Q: The target is a bacterial DUF2185 domain-containing protein, possibly just one domain of it, and the binder is a nanobody.

Target sequence: MKLNDESDNKPVITTRYVLDANSLITYVVYDEDGDWQFFSDEDITESDACVVSVKQILELDDSLNELDLKPGQAAERSDADAPWQTIKQKSSRNNSFAEDDEN

Starting nanobody: QVQLVESGGALVQPGGSLRLSCAASGRTFDASIYRWYRQAPGKEREWVAYIDGDDDSPLYEDSVKGRFTISRDDARNTVYLQMNSLKPEDTAVYYCAAFSLRRRGIINYWGQGTQVTVSS

Where does the nanobody sit?

A: It covers target strands carrying hydrophobic I13, F39 and V51, with acidic D33, D35 and E46 nearby. Numbering is sequential along each chain, without an antibody scheme. All structures and binding effects here are computed, and would need experiments to confirm them. Each variant is compared with the reference, the best design so far.

Q: What does I107->L do in the nanobody's CDR3?

A: I107 has no lasting contact with the target, and the edit is predicted to be harmless. The pose shifts, but leucine finds no partner either. The starting design remains the reference.

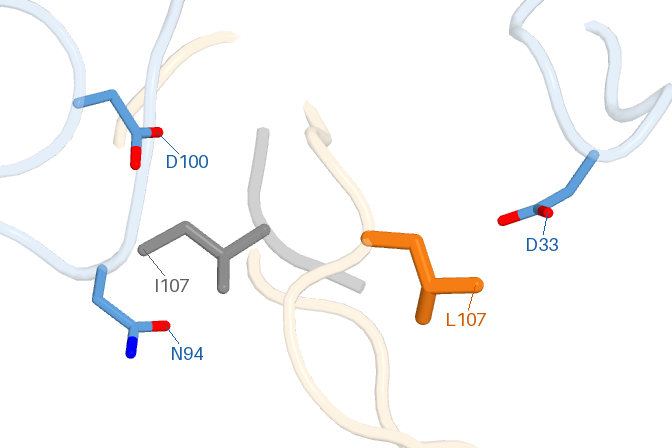
I107->L near target D33, N94 and D100, with the old side chain gray, the new one orange and target residues blue. Each close-up shows one of several predicted models, with close polar atoms joined by dashes; the text counts only contacts that most of the models share.

Q: And I106->A next door?

A: I106 rests against target Q37 and F39. Predicted binding is about the same. Alanine only grazes Q37, while binder R102 gains a salt bridge to target E46, which may offset the lost packing.

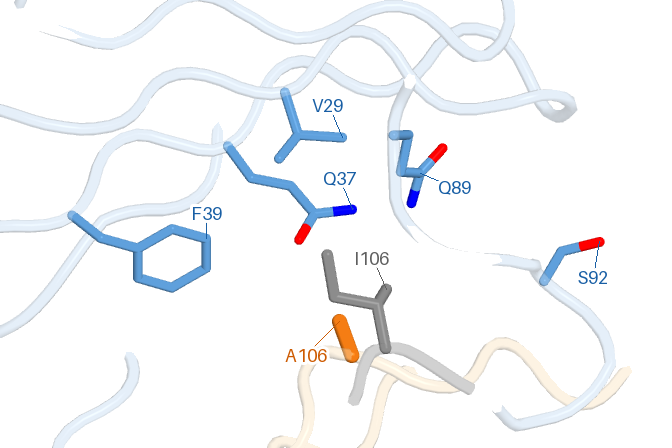
I106->A beside target V29, Q37 and F39.

Q: What about S100->G/R103->S, also in CDR3?

A: S100 hydrogen-bonds to target E46, and R103 lies against target F97. Together the edits are predicted to be harmless. Both contacts fade, as does a hydrogen bond from binder S32 to E46, suggesting that they contribute little here.

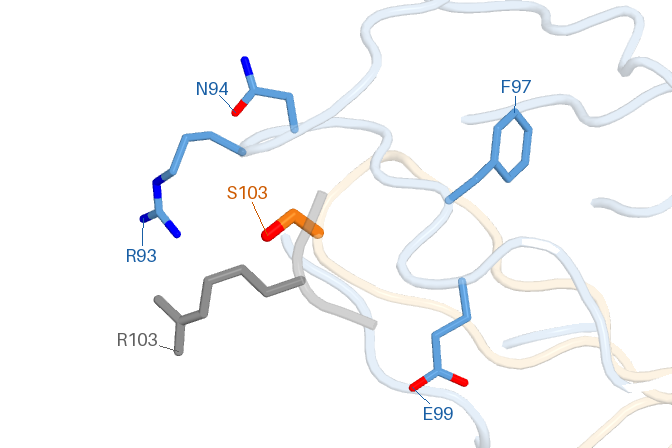
R103->S near target R93, F97 and E99.

Q: How does polar I106->T fare?

A: It replaces the isoleucine touching target Q37 and F39, and is expected neither to help nor to hurt. Threonine keeps Q37, and its backbone hydrogen-bonds to target S92, perhaps making up for F39.

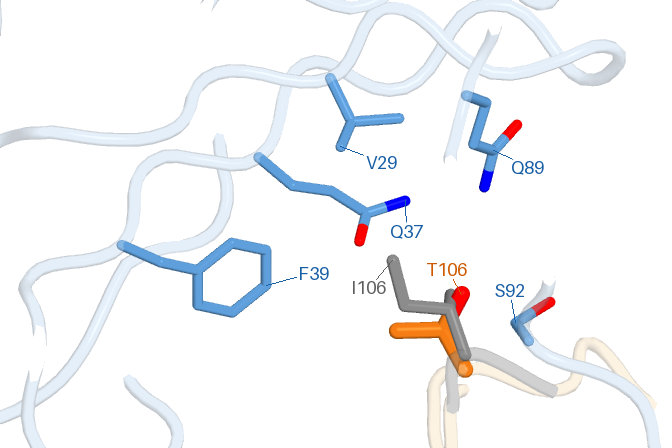
I106->T among target Q37, F39 and S92.

Q: And S100->V?

A: This removes the hydroxyl bonded to target E46, and predicted binding hardly changes. In a shifted pose, valine leans on E46. Binder S32 and L101 lose hydrogen bonds to that glutamate while binder R27 gains a salt bridge to it, plausibly an even trade. None of these edits is carried forward.

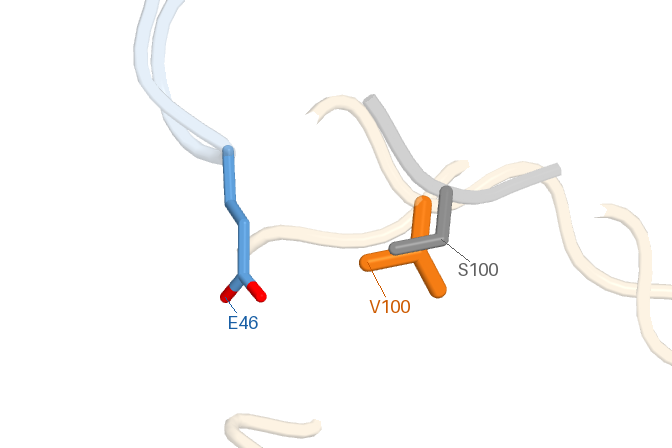
S100->V beside target E46.

Q: What happens with L59->W in CDR2?

A: L59 nestles against target P11, V51 and V52. The edit is predicted to be harmful. The variant cannot be placed reliably, so its contacts are unknown, but tryptophan may be too bulky for this patch.

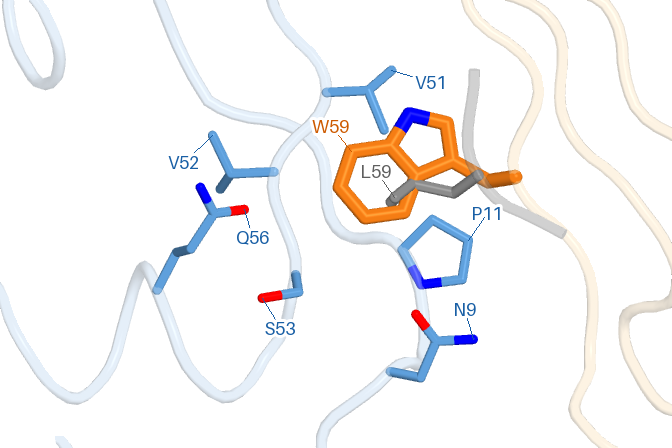
L59->W near target P11, V51 and V52.

Q: What about D30->S in CDR1?

A: D30 only brushes target E46. Predicted binding is stronger, and this variant becomes the reference. The pose shifts and serine hydrogen-bonds to E46, while binder S32 and L101 lose bonds to it. Removing a negative charge beside a glutamate probably helps.

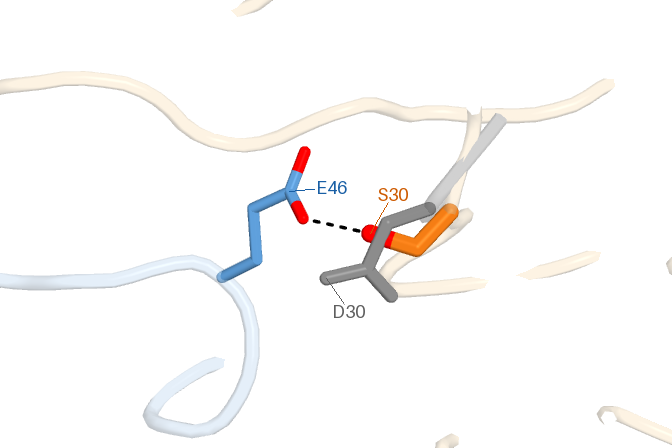
D30->S beside target E46.

Q: How does F99->H do in CDR3?

A: In the new reference, F99 contacts target I13 and D35. The edit is expected to hurt badly. No dependable pose emerges, though the smaller, more polar ring may give up packing without supplying a reliable positive charge.

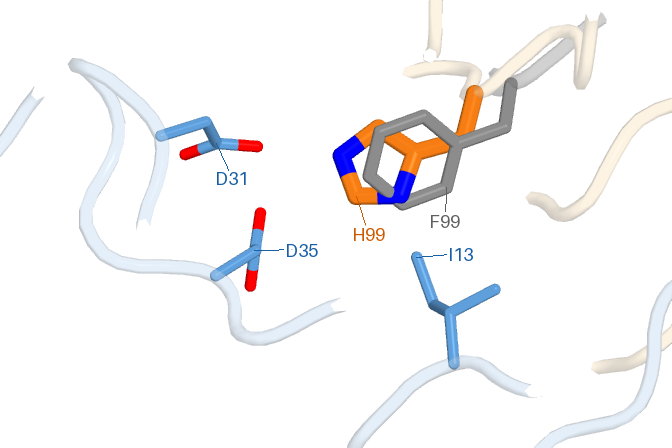
F99->H near target I13, D31 and D35.

Q: And F99->K/G105->V?

A: F99 lies against target I13 and D35, while G105 has no stable partner. The pair is predicted to be helpful, and both edits join the reference. In a shifted pose, lysine retains that packing and forms salt bridges with target D31, D33 and D35; valine just skims target S91. Binder R35 also gains a bridge to D33, though S30 loses its bond to target E46. Lysine's hydrocarbon stem and charged tip seem well matched to the site, but neither edit is tested alone.

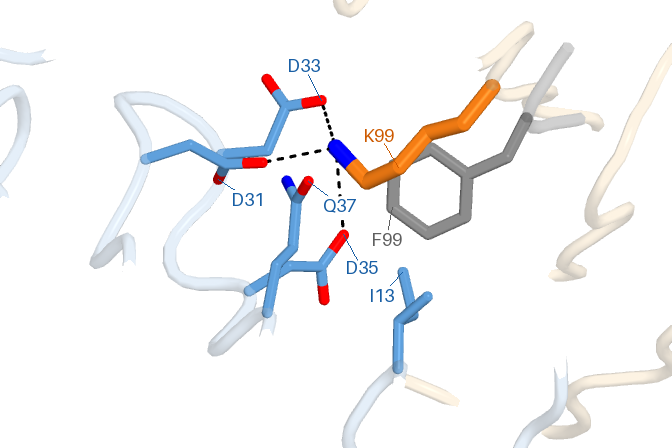
F99->K among target I13, D31, D33 and D35.

Q: What does L101->G do?

A: L101 touches target F39 and I44, and its backbone bonds to that of target E46. Predicted binding is much weaker. There is no trustworthy pose, but glycine probably leaves the hydrophobic patch uncovered and loosens CDR3.

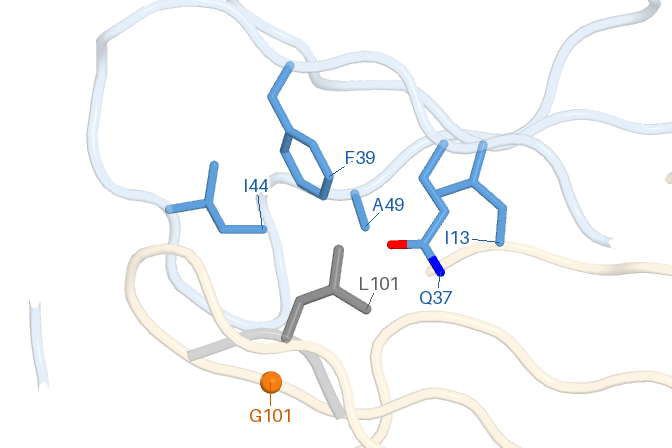
L101->G near target F39, I44 and A49.

Q: What about D52->A in CDR2?

A: D52 sits against target C50 and V51 and hydrogen-bonds to the V51 backbone. The edit is predicted to be harmless, and is not kept. Alanine retains only C50, but binder S32 and L101 gain hydrogen bonds to target E46, which may compensate.

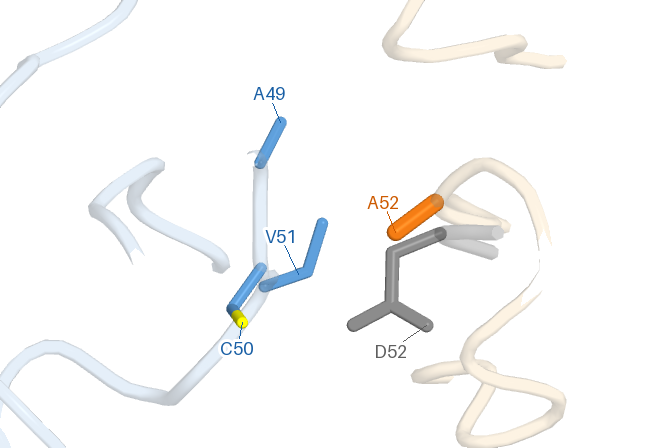
D52->A beside target A49, C50 and V51.

Q: And L101->I?

A: The leucine covers target F39 and I44 and pairs its backbone with target E46. This edit is expected to help, and it enters the reference. Isoleucine keeps the same partners, while binder Q1 gains a hydrogen bond to target N95 and binder S30 settles against E46. Branching closer to the backbone may fit better or steady the loop, though the local contacts do not explain the gain.

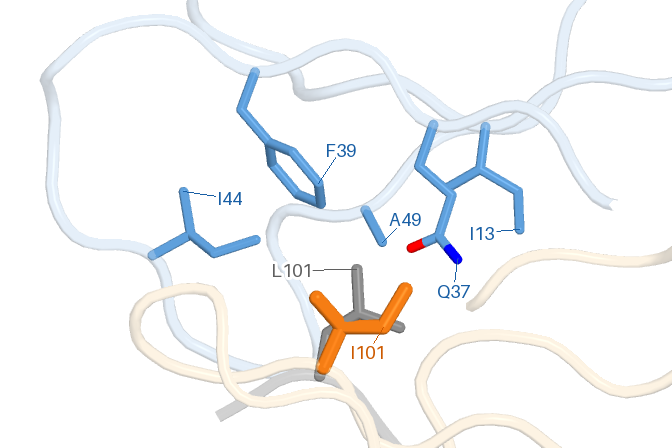
L101->I near target I13, F39 and I44.

Q: How does D52->E compare?

A: D52 still touches target C50 and bonds to the backbone of V51. The edit is predicted to be very harmful, and the pose becomes uncertain. Since alanine is tolerated on the previous reference, glutamate's extra length is a likelier cause than a lost hydrogen bond.

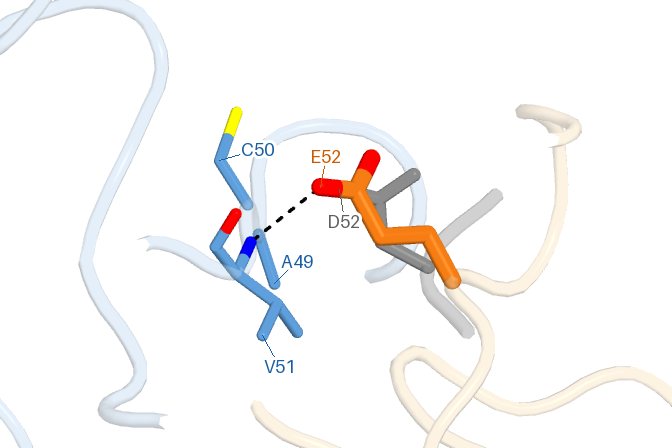
D52->E beside target A49, C50 and V51.

Q: What about K99->R/I106->M?

A: K99 touches target I13 and bridges to D31, D33 and D35. Binder I106 now contacts target V29, Q37 and F39, with backbone bonds to S92 and R93. Predicted binding is far weaker. The pose shifts, arginine keeps the salt bridges but loses the packing, and methionine makes no lasting contact. Charge pairing alone seems insufficient, although either edit could be responsible.

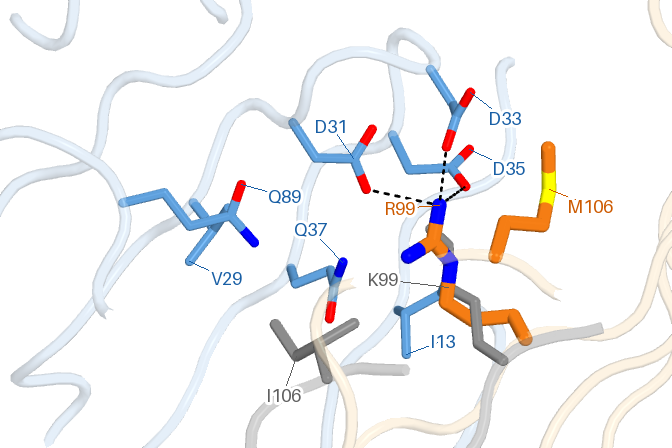
K99->R/I106->M near target I13, V29, D31, D33, D35 and Q37.

Q: And D52->A/I101->V?

A: D52 meets target C50 and V51, and I101 covers target F39 and I44. The combination is expected to hurt. Alanine loses V51, and valine no longer reaches I44. Because D52->A alone is tolerated earlier, the shorter side chain at 101 is the likelier cause.

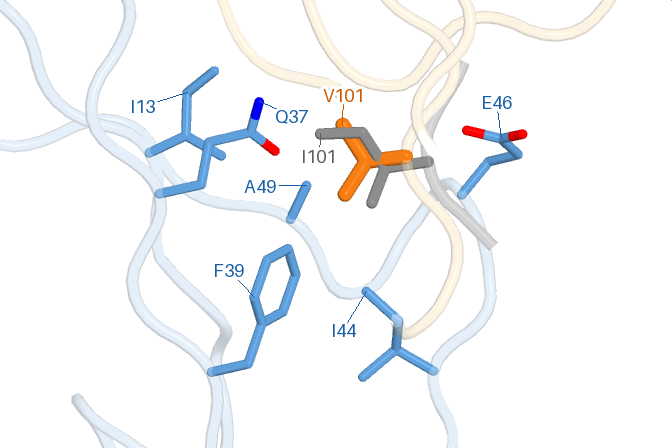
I101->V near target F39, I44 and E46.

Q: What does I101->L/I107->T do?

A: I101 lies on target F39 and I44, and I107 now rests on target R93. Predicted binding is weaker. Leucine keeps the packing but lacks the backbone bond to target E46, threonine loses R93, and binder R103 loses its backbone bond to I44. This fits the earlier preference for isoleucine at 101, though threonine may contribute too.

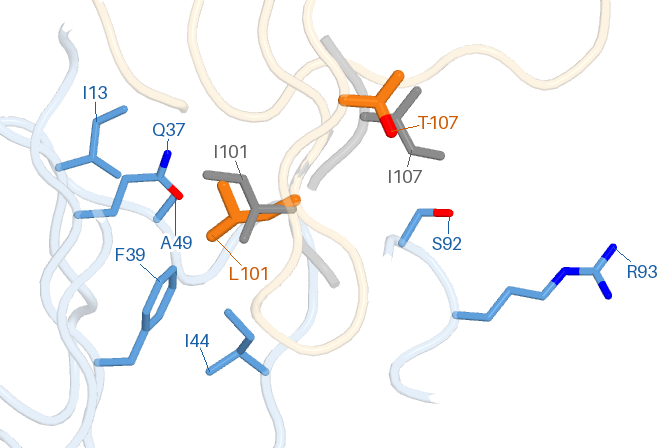
I101->L/I107->T near target F39, I44 and R93.

Q: How about I106->E?

A: I106 sits among target V29, Q37 and F39. The edit is predicted to be harmful. Glutamate hydrogen-bonds to Q37, but gives up the packing and the backbone bonds to target S92 and R93. It also lies close to target D31, which probably repels it.

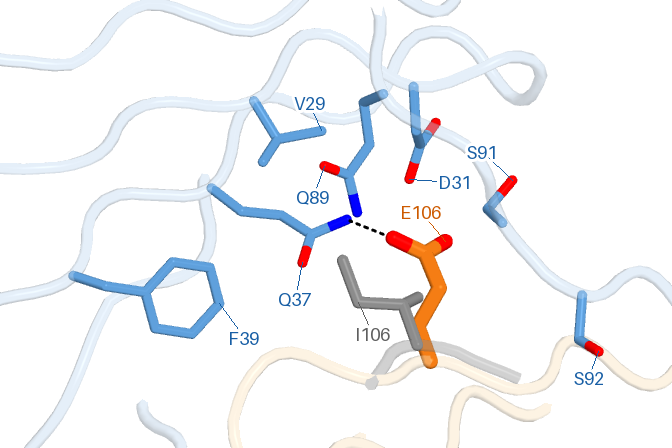
I106->E near target V29, D31, Q37 and F39.

Q: And I101->M/I106->Y?

A: Both isoleucines touch target F39, with I101 also reaching target I44 and I106 reaching target V29 and Q37. The pair is expected to hurt greatly. In a shifted pose, tyrosine spreads over target I13, Q37, F39, I44 and A49, losing the backbone bonds to S92 and R93, while methionine leaves F39. The ring may crowd residue 101 from its place, but the two effects cannot be separated.

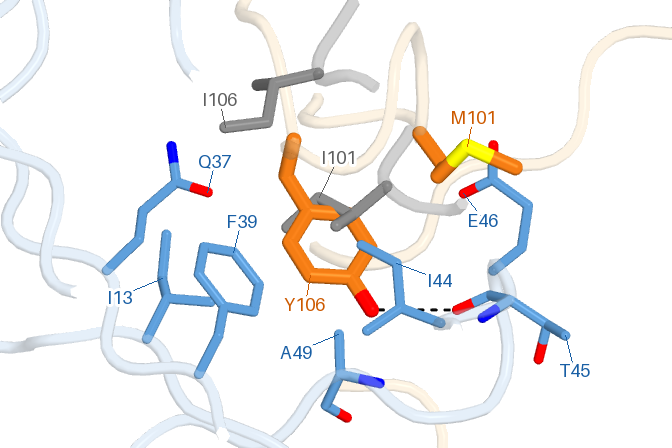
I101->M/I106->Y near target I13, Q37, F39 and I44, with the old binder laid onto the new pose.

Q: Which design is best overall?

A: The reference carrying D30->S/F99->K/L101->I/G105->V. Its predicted binding is much stronger than the starting design's, and its interface is modelled with confidence.

Final nanobody: QVQLVESGGALVQPGGSLRLSCAASGRTFSASIYRWYRQAPGKEREWVAYIDGDDDSPLYEDSVKGRFTISRDDARNTVYLQMNSLKPEDTAVYYCAAKSIRRRVIINYWGQGTQVTVSS

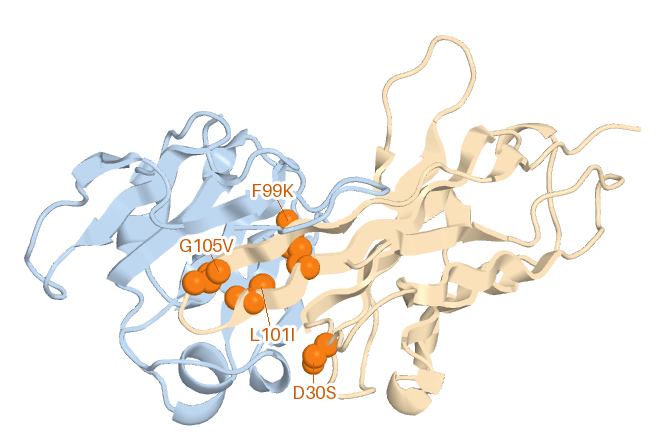
The whole final complex, target pale blue and binder pale orange, with side chains that differ from the start as orange spheres.

Q: What does this target want from a binder?

A: The predictions favor a CDR3 that combines charge pairing with close packing. That means lysine at 99, introduced alongside valine at 105, to lie across target I13 and reach D31, D33 and D35. It also means isoleucine at 101 against target F39 and I44, and isoleucine at 106 against target V29, Q37 and F39, although the starting design tolerates alanine or threonine there. Outside CDR3, they favor neutral serine at 30 near target E46, a short side chain at 52, and leucine at 59 against target P11 and V51.

They disfavor histidine at 99, glycine at 101, glutamate at 52 or 106, and tryptophan at 59. Arginine at 99, valine or methionine at 101, and methionine or tyrosine at 106 also accompany weaker predicted binding, but that evidence comes only from paired edits.